The target is a DUF1311 domain-containing protein from Xanthomonadaceae.

Target sequence: MKSFTTLLLLLAGAAHADDHWCDLPRAHPLDAAMAVAMEASGGVTVDMHDAQGVAFDGWDAELNRLYRNVMQQFGDGVRAITLRDAQRAWLAWDRAETRSDLAQQAEGGSSGPLMVTALATQRRRARACTLHDMQGEP

Starting minibinder sequence: MVKSLEEIKEELKKLKKALKKLKKEIKKSPKSDKKKRKLLEKLRLISFDVNDLRWEVKDSESSEEERKKFIKKIEEHIEKIKKIKKEIK

Folding the sequences together gives this model.
Amino acid sequence: MKSFTTLLLLLAGAAHADDHWCDLPRAHPLDAAMAVAMEASGGVTVDMHDAQGVAFDGWDAELNRLYRNVMQQFGDGVRAITLRDAQRAWLAWDRAETRSDLAQQAEGGSSGPLMVTALATQRRRARACTLHDMQGEP
Amino acid sequence: MVKSLEEIKEELKKLKKALKKLKKEIKKSPKSDKKKRKLLEKLRLISFDVNDLRWEVKDSESSEEERKKFIKKIEEHIEKIKKIKKEIK
């Protein structure tokens, strides 16, 4: 009984914590900027497209920066070769996901152009976290 | 005469700038919200393709065949931009 109660309290505490990008202690500036831009749009479609585009460009740049950093750390050995192959595969997958999302939009399935962009941004954000975790501590 | 990889990278930078400028022109146009939304969607699709092309160019070994492919894709996007510009007049 004691151990079960203690475990529940620990899980409840963890479930309440804020979820920042890549489990970092502060929100990523791109996430913070996106939240501000979407709120400022007031639901106006043209401004929402702009906010989504800025977020996409930002996370794509962040993904590229992290990829370059990890590749520089890995040098020219097998880790660099295999990471380059993995990134190429990720790019191909991302392209296919975008085509699939667009096809669903075209059939009137619902997701507007805003959702296609948001999903592309989320894939970059998630891949960026993977690359961030590959960077060496100290 | 096939452009170098560096010239292709510069063309892609110019194309990205043209996309940003066209976005502003669409937002300022007198077209309906529905029409603006459709045009911005077309522009976003071009932006995805241009972004993919930027990644491919970074990974290129600069063969003449690859450079010709990149140039053709850039020219296709320029034509799409021209069509959008005509739709907002």
């Amino acid at each position: 009984m004691k151990s079960f109660t203690t475990l529940l309290l620990l899980l409840a505490g963890a479930a309440h914590a804020d979820d920042h990008w890549c489990d970092l202690p502060r929100a990523h500036p791109l996430d913070a900027a996106m939240a501000v831009a979407m709120e400022a749009s007031g639901g106006v479609t043209v401004d929402m497209h702009d906010a989504q585009g800025v977020a996409f460009d930002g996370w794509d740049a962040e993904l590229n920066r992290l990829y370059r950093n990890v590749m520089q750390q890995f040098g020219d050995g097998v880790r660099a070769i295999t990471l380059r192959d993995a990134q190429r595969a990720w790019l191909a997958w991302d392209r296919a996901e975008t085509r699939s999302d667009l096809a669903q939009q075209a059939e009137g399935g619902s997701s507007g152009p805003l959702m296609v962009t948001a999903l592309a941004t989320q894939r970059r954000r998630a891949r960026a976290c993977t690359l961030h975790d590959m960077q060496g501590e100290p | 005469m096939v452009k170098s990889l560096e010239e292709i990278k510069e063309e892609l930078k110019k194309l990205k700038k043209a996309l940003k400028k066209l976005k502003k022109e669409i937002k300022k146009s007198p077209k309906s919200d529905k029409k603006k939304r459709k045009l911005l969607e077309k522009l976003r699709l071009i932006s995805f393709d241009v972004n993919d092309l930027r990644w491919e160019v970074k990974d290129s070994e600069s063969s003449e065949e690859e450079r010709k492919k990149f140039i053709k894709k850039i020219e296709e996007h320029i034509e799409k931009i021209k069509k959008i510009k005509k739709e907002i007049k």

All structures here are computed, so every effect on binding is a prediction rather than a measurement.

## Variant 1: N51R

The binder's Asn51, on helix 2, rests against target Phe56 and hydrogen-bonds to target Asp60. With arginine here, computed binding goes down. The variant cannot be placed reliably on the target, so its contacts offer no explanation, though arginine may simply be too long for this spot.

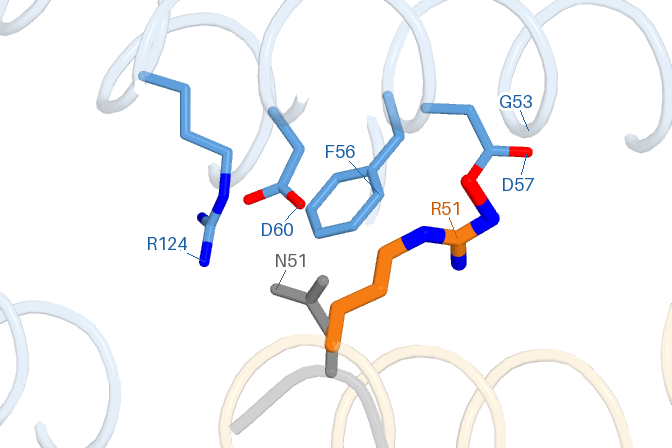
N51R near target Phe56, Asp57 and Asp60, with the old side chain in gray, the new one in orange and target residues in blue. Each close-up shows one of several predicted models, with close polar atoms joined by dashes; the description keeps to bonds found in a majority of the models.

## Variant 2: D59L

At the end of the binder's helix 2, Asp59 forms salt bridges with target Arg84 and Arg88. Swapping it for leucine makes predicted binding far stronger, and D59L is carried forward.

Leu59 nestles against target Tyr67, Gln87 and Arg88, while its backbone hydrogen-bonds to both arginines. Despite its charges, this patch probably rewards a nonpolar group that covers the tyrosine ring and the carbon stems of the polar side chains.

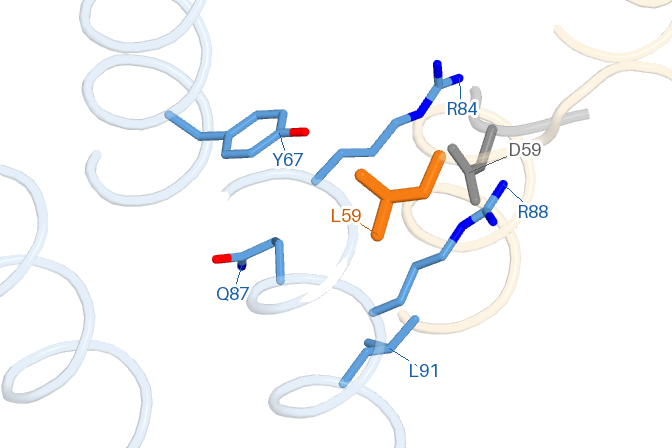
D59L among target Tyr67, Arg84, Gln87 and Arg88.

## Variant 3: R44T

Binder Arg44, on helix 2, hydrogen-bonds to target Thr117. A threonine here scores level with the best design so far and is not kept. It only grazes target His49 and Thr117, suggesting that the original hydrogen bond contributes little.

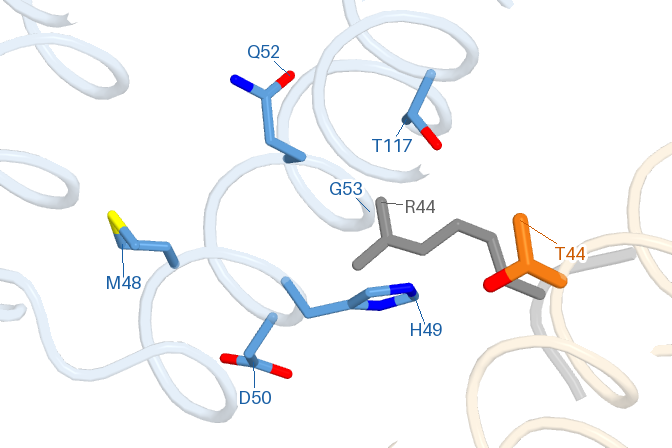
R44T beside target His49 and Thr117.

## Variant 4: L40Y

In the best design so far, Leu40 on helix 2 has no consistent target contact. The predicted effect of tyrosine is neutral, so leucine stays. The ring reaches target Val46, but binder Arg54 loses its salt bridge to target Asp60, and the two changes may cancel.

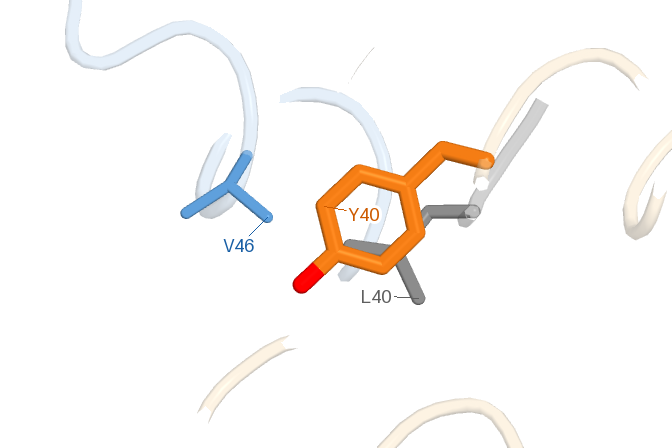
L40Y next to target Val46.

## Variant 5: K23R/R37E/R44Q

Lys23, on the binder's helix 1, pairs with target Asp50. On helix 2, Arg37 brushes target Thr45 and Arg44 hydrogen-bonds to target Thr117. Computed binding goes up with the triple mutation, and all three changes join D59L.

Arg23 lies along target Asp50 and Gly53 and forms a salt bridge with Asp57, while Glu37 and Gln44 sit against target Thr45 and Thr117, respectively. Binder Lys16 and Lys27 also gain salt bridges, to target Asp57 and Asp47. Better charge pairing along helix 1 is a plausible cause, but no single mutation can take the credit.

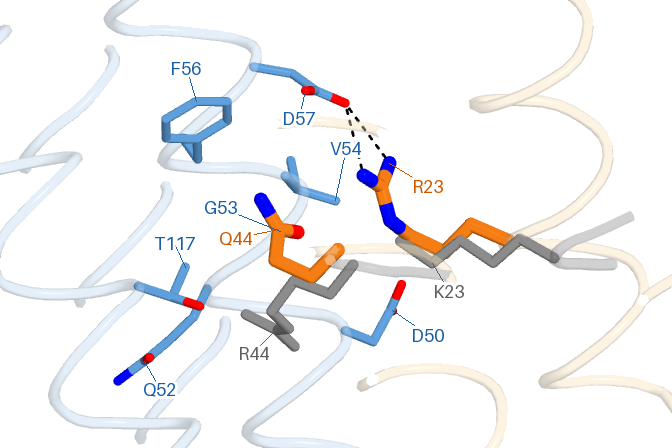
R44Q and K23R with target Asp50, Gly53, Asp57 and Thr117.

## Variant 6: E61D

Glu61, in the binder loop after helix 2, makes a salt bridge with target Arg84. Shortening it to aspartate leaves predicted binding about the same, and glutamate stays. Asp61 hardly reaches that arginine, so the ion pair is probably dispensable.

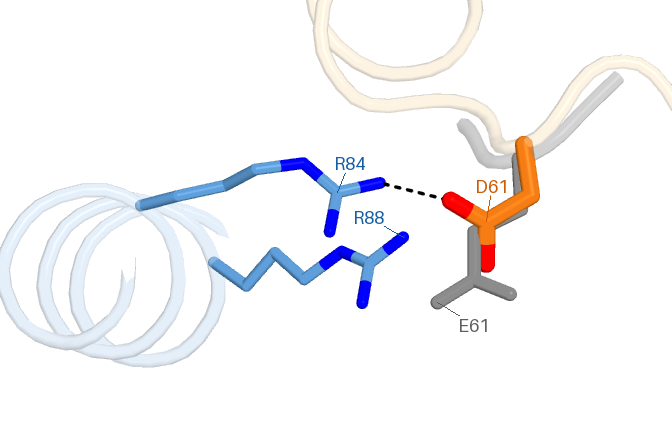
E61D near target Arg84 and Arg88.

## Variant 7: R23K/L45K/L59D

Binder Arg23 pairs with target Asp57, Leu45 on helix 2 touches target Leu102, and Leu59 covers target Tyr67, Gln87 and Arg88. The variant scores below the best design so far and is dropped.

Lys23 only skims the target, while Lys45 still meets target Leu102. Asp59 regains its salt bridges but gives up leucine's packing, which likely accounts for some of the loss, given variant 2.

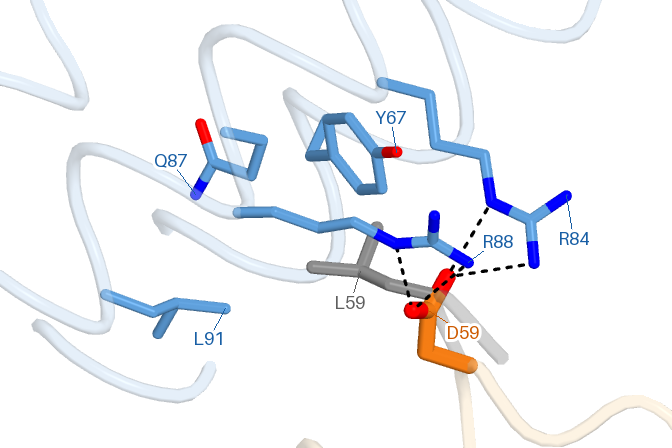
L59D among target Tyr67, Arg84, Gln87 and Arg88.

## Variant 8: E37R/D52N/S60T

Binder Glu37 touches target Thr45, and Asp52 on helix 2 pairs with target Arg95 while sitting near the like-charged Asp94. The backbone of binder loop residue Ser60 hydrogen-bonds to target Arg84. Computed binding holds steady, and none of the mutations is kept.

Arg37 contacts target Thr45 and His49, and Thr60 leans on target Arg88. Asn52 stays against target Arg95 but sheds both an attraction and a repulsion, possibly an even trade.

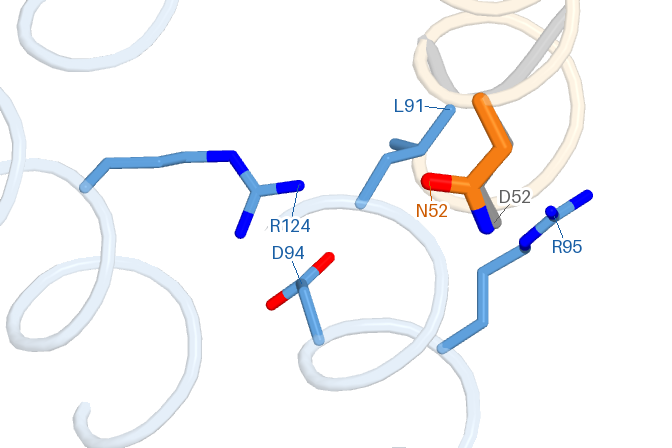
D52N beside target Asp94 and Arg95.

## Variant 9: E37Q

This mutation removes the charge from binder Glu37, which lies against target Thr45. The predicted effect is negligible, so glutamate remains. Glutamine makes the same contact, implying that a negative charge is not needed here.

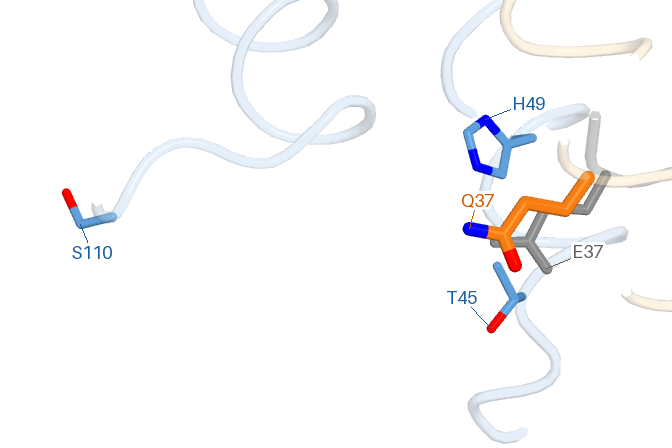
E37Q near target Thr45, His49 and Ser110.

## Variant 10: Q44R/F48W/K83E

Binder Gln44 touches target Thr117, and Phe48, midway along helix 2, sits among target Phe56, Thr98, Val116, Thr117 and Ala120. Lys83, on the binder's helix 3, makes no lasting target contact. Predicted binding is far weaker, and the variant is discarded.

Trp48 keeps most of those neighbors but loses Ala120. Arg44 hydrogen-bonds to the backbone of target His49, Glu83 stays out of the interface, and binder Arg23 loses its packing. The larger ring may fit poorly and shift the binder, although its effect is not isolated.

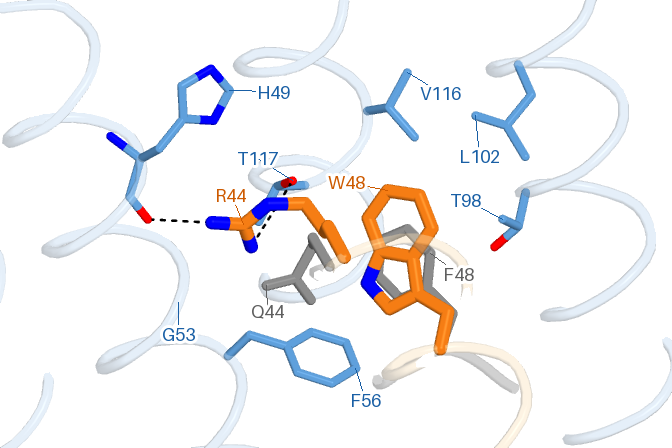
F48W and Q44R with target His49, Phe56, Thr98, Val116 and Thr117.

## Variant 11: R23G/Q44N/L45N

Binder Arg23 spans target Asp50, Gly53 and Asp57, while Gln44 and Leu45 meet target Thr117 and Leu102. Computed binding goes down sharply, so the mutations are left behind.

Gly23 has no stable contact, and binder Lys16 and Lys27 each lose a salt bridge. Asn44 scarcely reaches target Thr117, and Asn45 puts a polar amide against target Leu102. A looser helix 1 and a poorer nonpolar match could both contribute.

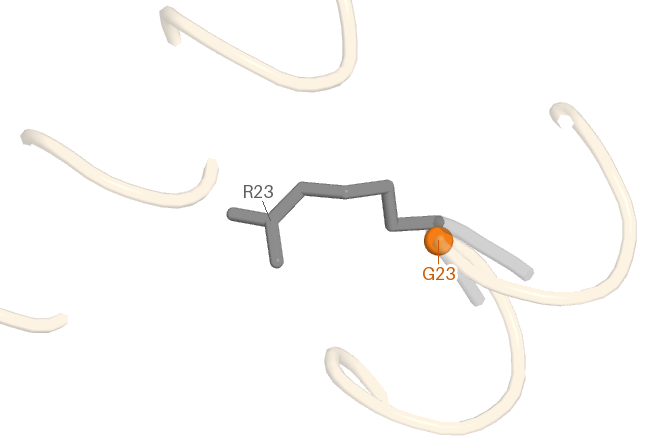
R23G, with the old binder laid onto the new pose and no target residue close enough to draw.

## Variant 12: E37L/E41L/S60W

On the binder's helix 2, Glu37 touches target Thr45 and Glu41 touches target His49 and Pro113. Ser60 bonds through its backbone to target Arg84. This variant scores about even with the best design so far and is not adopted.

Leu37 covers target Thr45 and Val46, Leu41 keeps target Pro113, and Trp60 reaches target Arg88 and Leu91. Contacts lost elsewhere, including binder Lys16's salt bridge, may offset the added nonpolar packing.

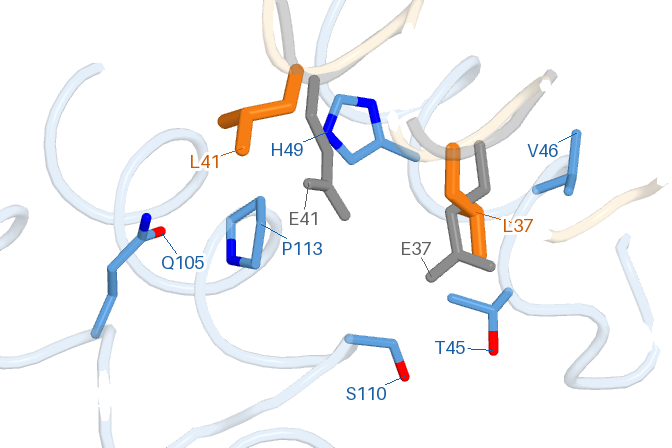
E37L and E41L near target Thr45, Val46, His49 and Pro113.

## Variant 13: L59F

Binder Leu59 lies against target Tyr67, Gln87 and Arg88. With phenylalanine, predicted binding is essentially unchanged, and leucine stays. The ring trades target Tyr67 for Arg84 and Leu91, and the backbone hydrogen bond survives. The patch seems to accept more than one hydrophobic shape.

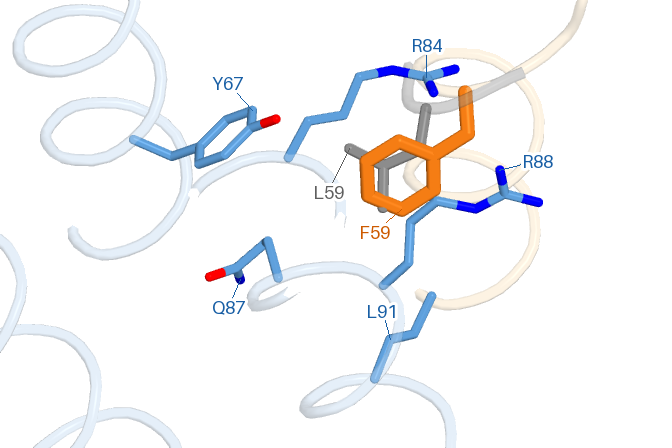
L59F among target Tyr67, Arg84, Gln87, Arg88 and Leu91.

## Variant 14: Q44R/N51F/W55Y

Binder Gln44 meets target Thr117, and Asn51 meets target Phe56 and Asp60. Trp55, also on helix 2, hydrogen-bonds to target Asp60 and fits against Leu63, Asn64, Tyr67, Gln87 and Leu91. The predicted effect is strongly negative, and nothing is carried forward.

No dependable model of the complex emerges, so the new contacts are unknown. Crowding at position 51 would agree with variant 1, and tyrosine may not fill tryptophan's place, but both are guesses.

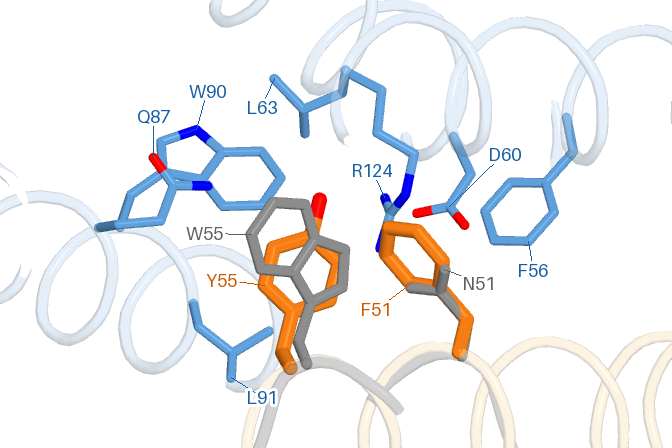
W55Y and N51F, laid onto the earlier design's pose, near target Phe56, Asp60, Leu63 and Leu91.

## Variant 15: K58Y

Lys58, late in the binder's helix 2, touches target Tyr67 and sits near the positive charge of target Arg68. Computed binding barely moves with tyrosine, so lysine is retained. Tyr58 rests on that arginine without the repulsion, but binder Lys16 and Arg54 lose salt bridges, perhaps erasing any benefit.

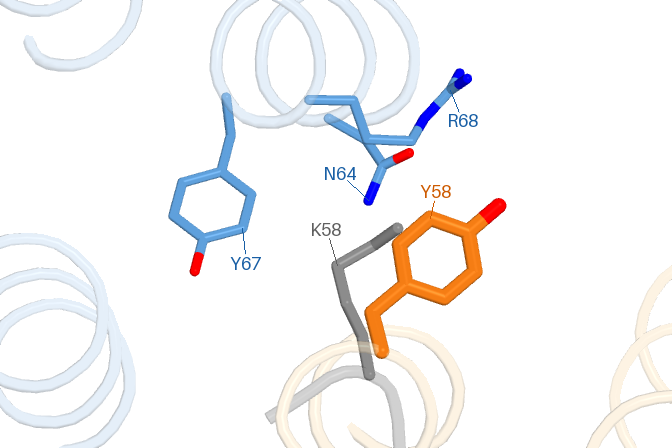
K58Y beside target Asn64, Tyr67 and Arg68.

## Variant 16: K36I/E41Y/W55V

Along the binder's helix 2, Lys36 grazes target Val46, Glu41 contacts target His49 and Pro113, and Trp55 stretches between target Asp60 and Leu91. The variant scores far below the best design so far and is rejected.

Ile36 finds no regular partner, and Tyr41 keeps target Pro113. Of tryptophan's neighbors, Val55 retains only target Leu91. Losing that broad packing and its hydrogen bond is the likeliest cause, though the other mutations may contribute.

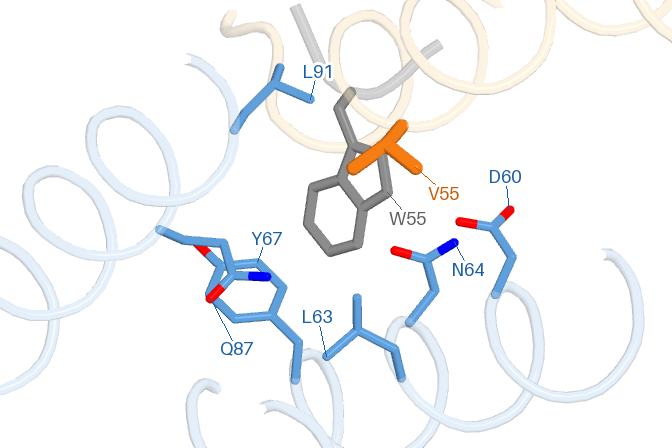
W55V among target Asp60, Leu63, Asn64, Tyr67, Gln87 and Leu91.

## Variant 17: K16R/R23S/E61Q

Lys16 and Arg23, on the binder's helix 1, both pair with target Asp57, and Glu61 pairs with target Arg84. Predicted binding is weaker, so the design stays as it is.

Neither Arg16 nor Ser23 holds a contact, and Gln61 only brushes target Arg88. Since variant 6 gives up the Glu61 salt bridge without a clear cost, the losses on helix 1 are the more likely explanation.

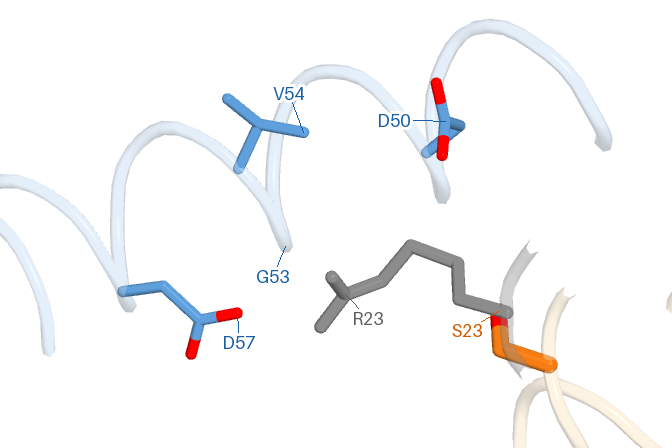
R23S near target Asp50, Gly53 and Asp57.

## What this target wants

The best design overall is variant 5, which carries K23R/R37E/R44Q/D59L. Its interface is modeled with confidence, and its predicted binding is far stronger than the starting design's.

Final sequence: MVKSLEEIKEELKKLKKALKKLRKEIKKSPKSDKKKEKLLEKLQLISFDVNDLRWEVKLSESSEEERKKFIKKIEEHIEKIKKIKKEIK

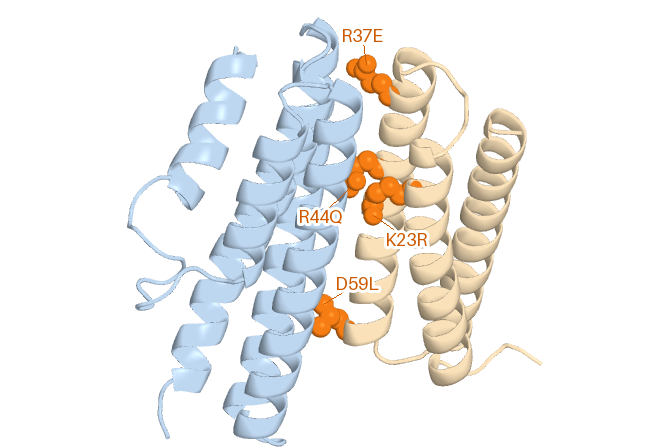
The final complex, with the target in pale blue, the binder in pale orange and the side chains of K23R/R37E/R44Q/D59L as orange spheres.

The predictions favor a hydrophobic stripe along the binder's helix 2: Phe48 against target Phe56 and Val116, Trp55 between target Asp60 and Leu91, and leucine or phenylalanine at position 59 beside target Gln87 and Arg88. Position 59 has the cleanest evidence, with nonpolar packing preferred over aspartate's salt bridges. Support for Phe48, Trp55 and nearby Leu45 comes only from combined mutations.

On helix 1, they favor positive side chains facing target Asp47, Asp50 and Asp57. Binder Arg23, flanked by Lys16 and Lys27, appears central: every variant replacing it scores lower, though each also changes other residues.

Binder positions 37, 40, 58, 60 and 61 look tolerant, and extra nonpolar contact around them brings no predicted gain. The predictions argue against a bulky replacement for binder Asn51 and against aspartate at 59, and, less certainly, against enlarging Phe48, shrinking Trp55 or Arg23, or making Leu45 polar.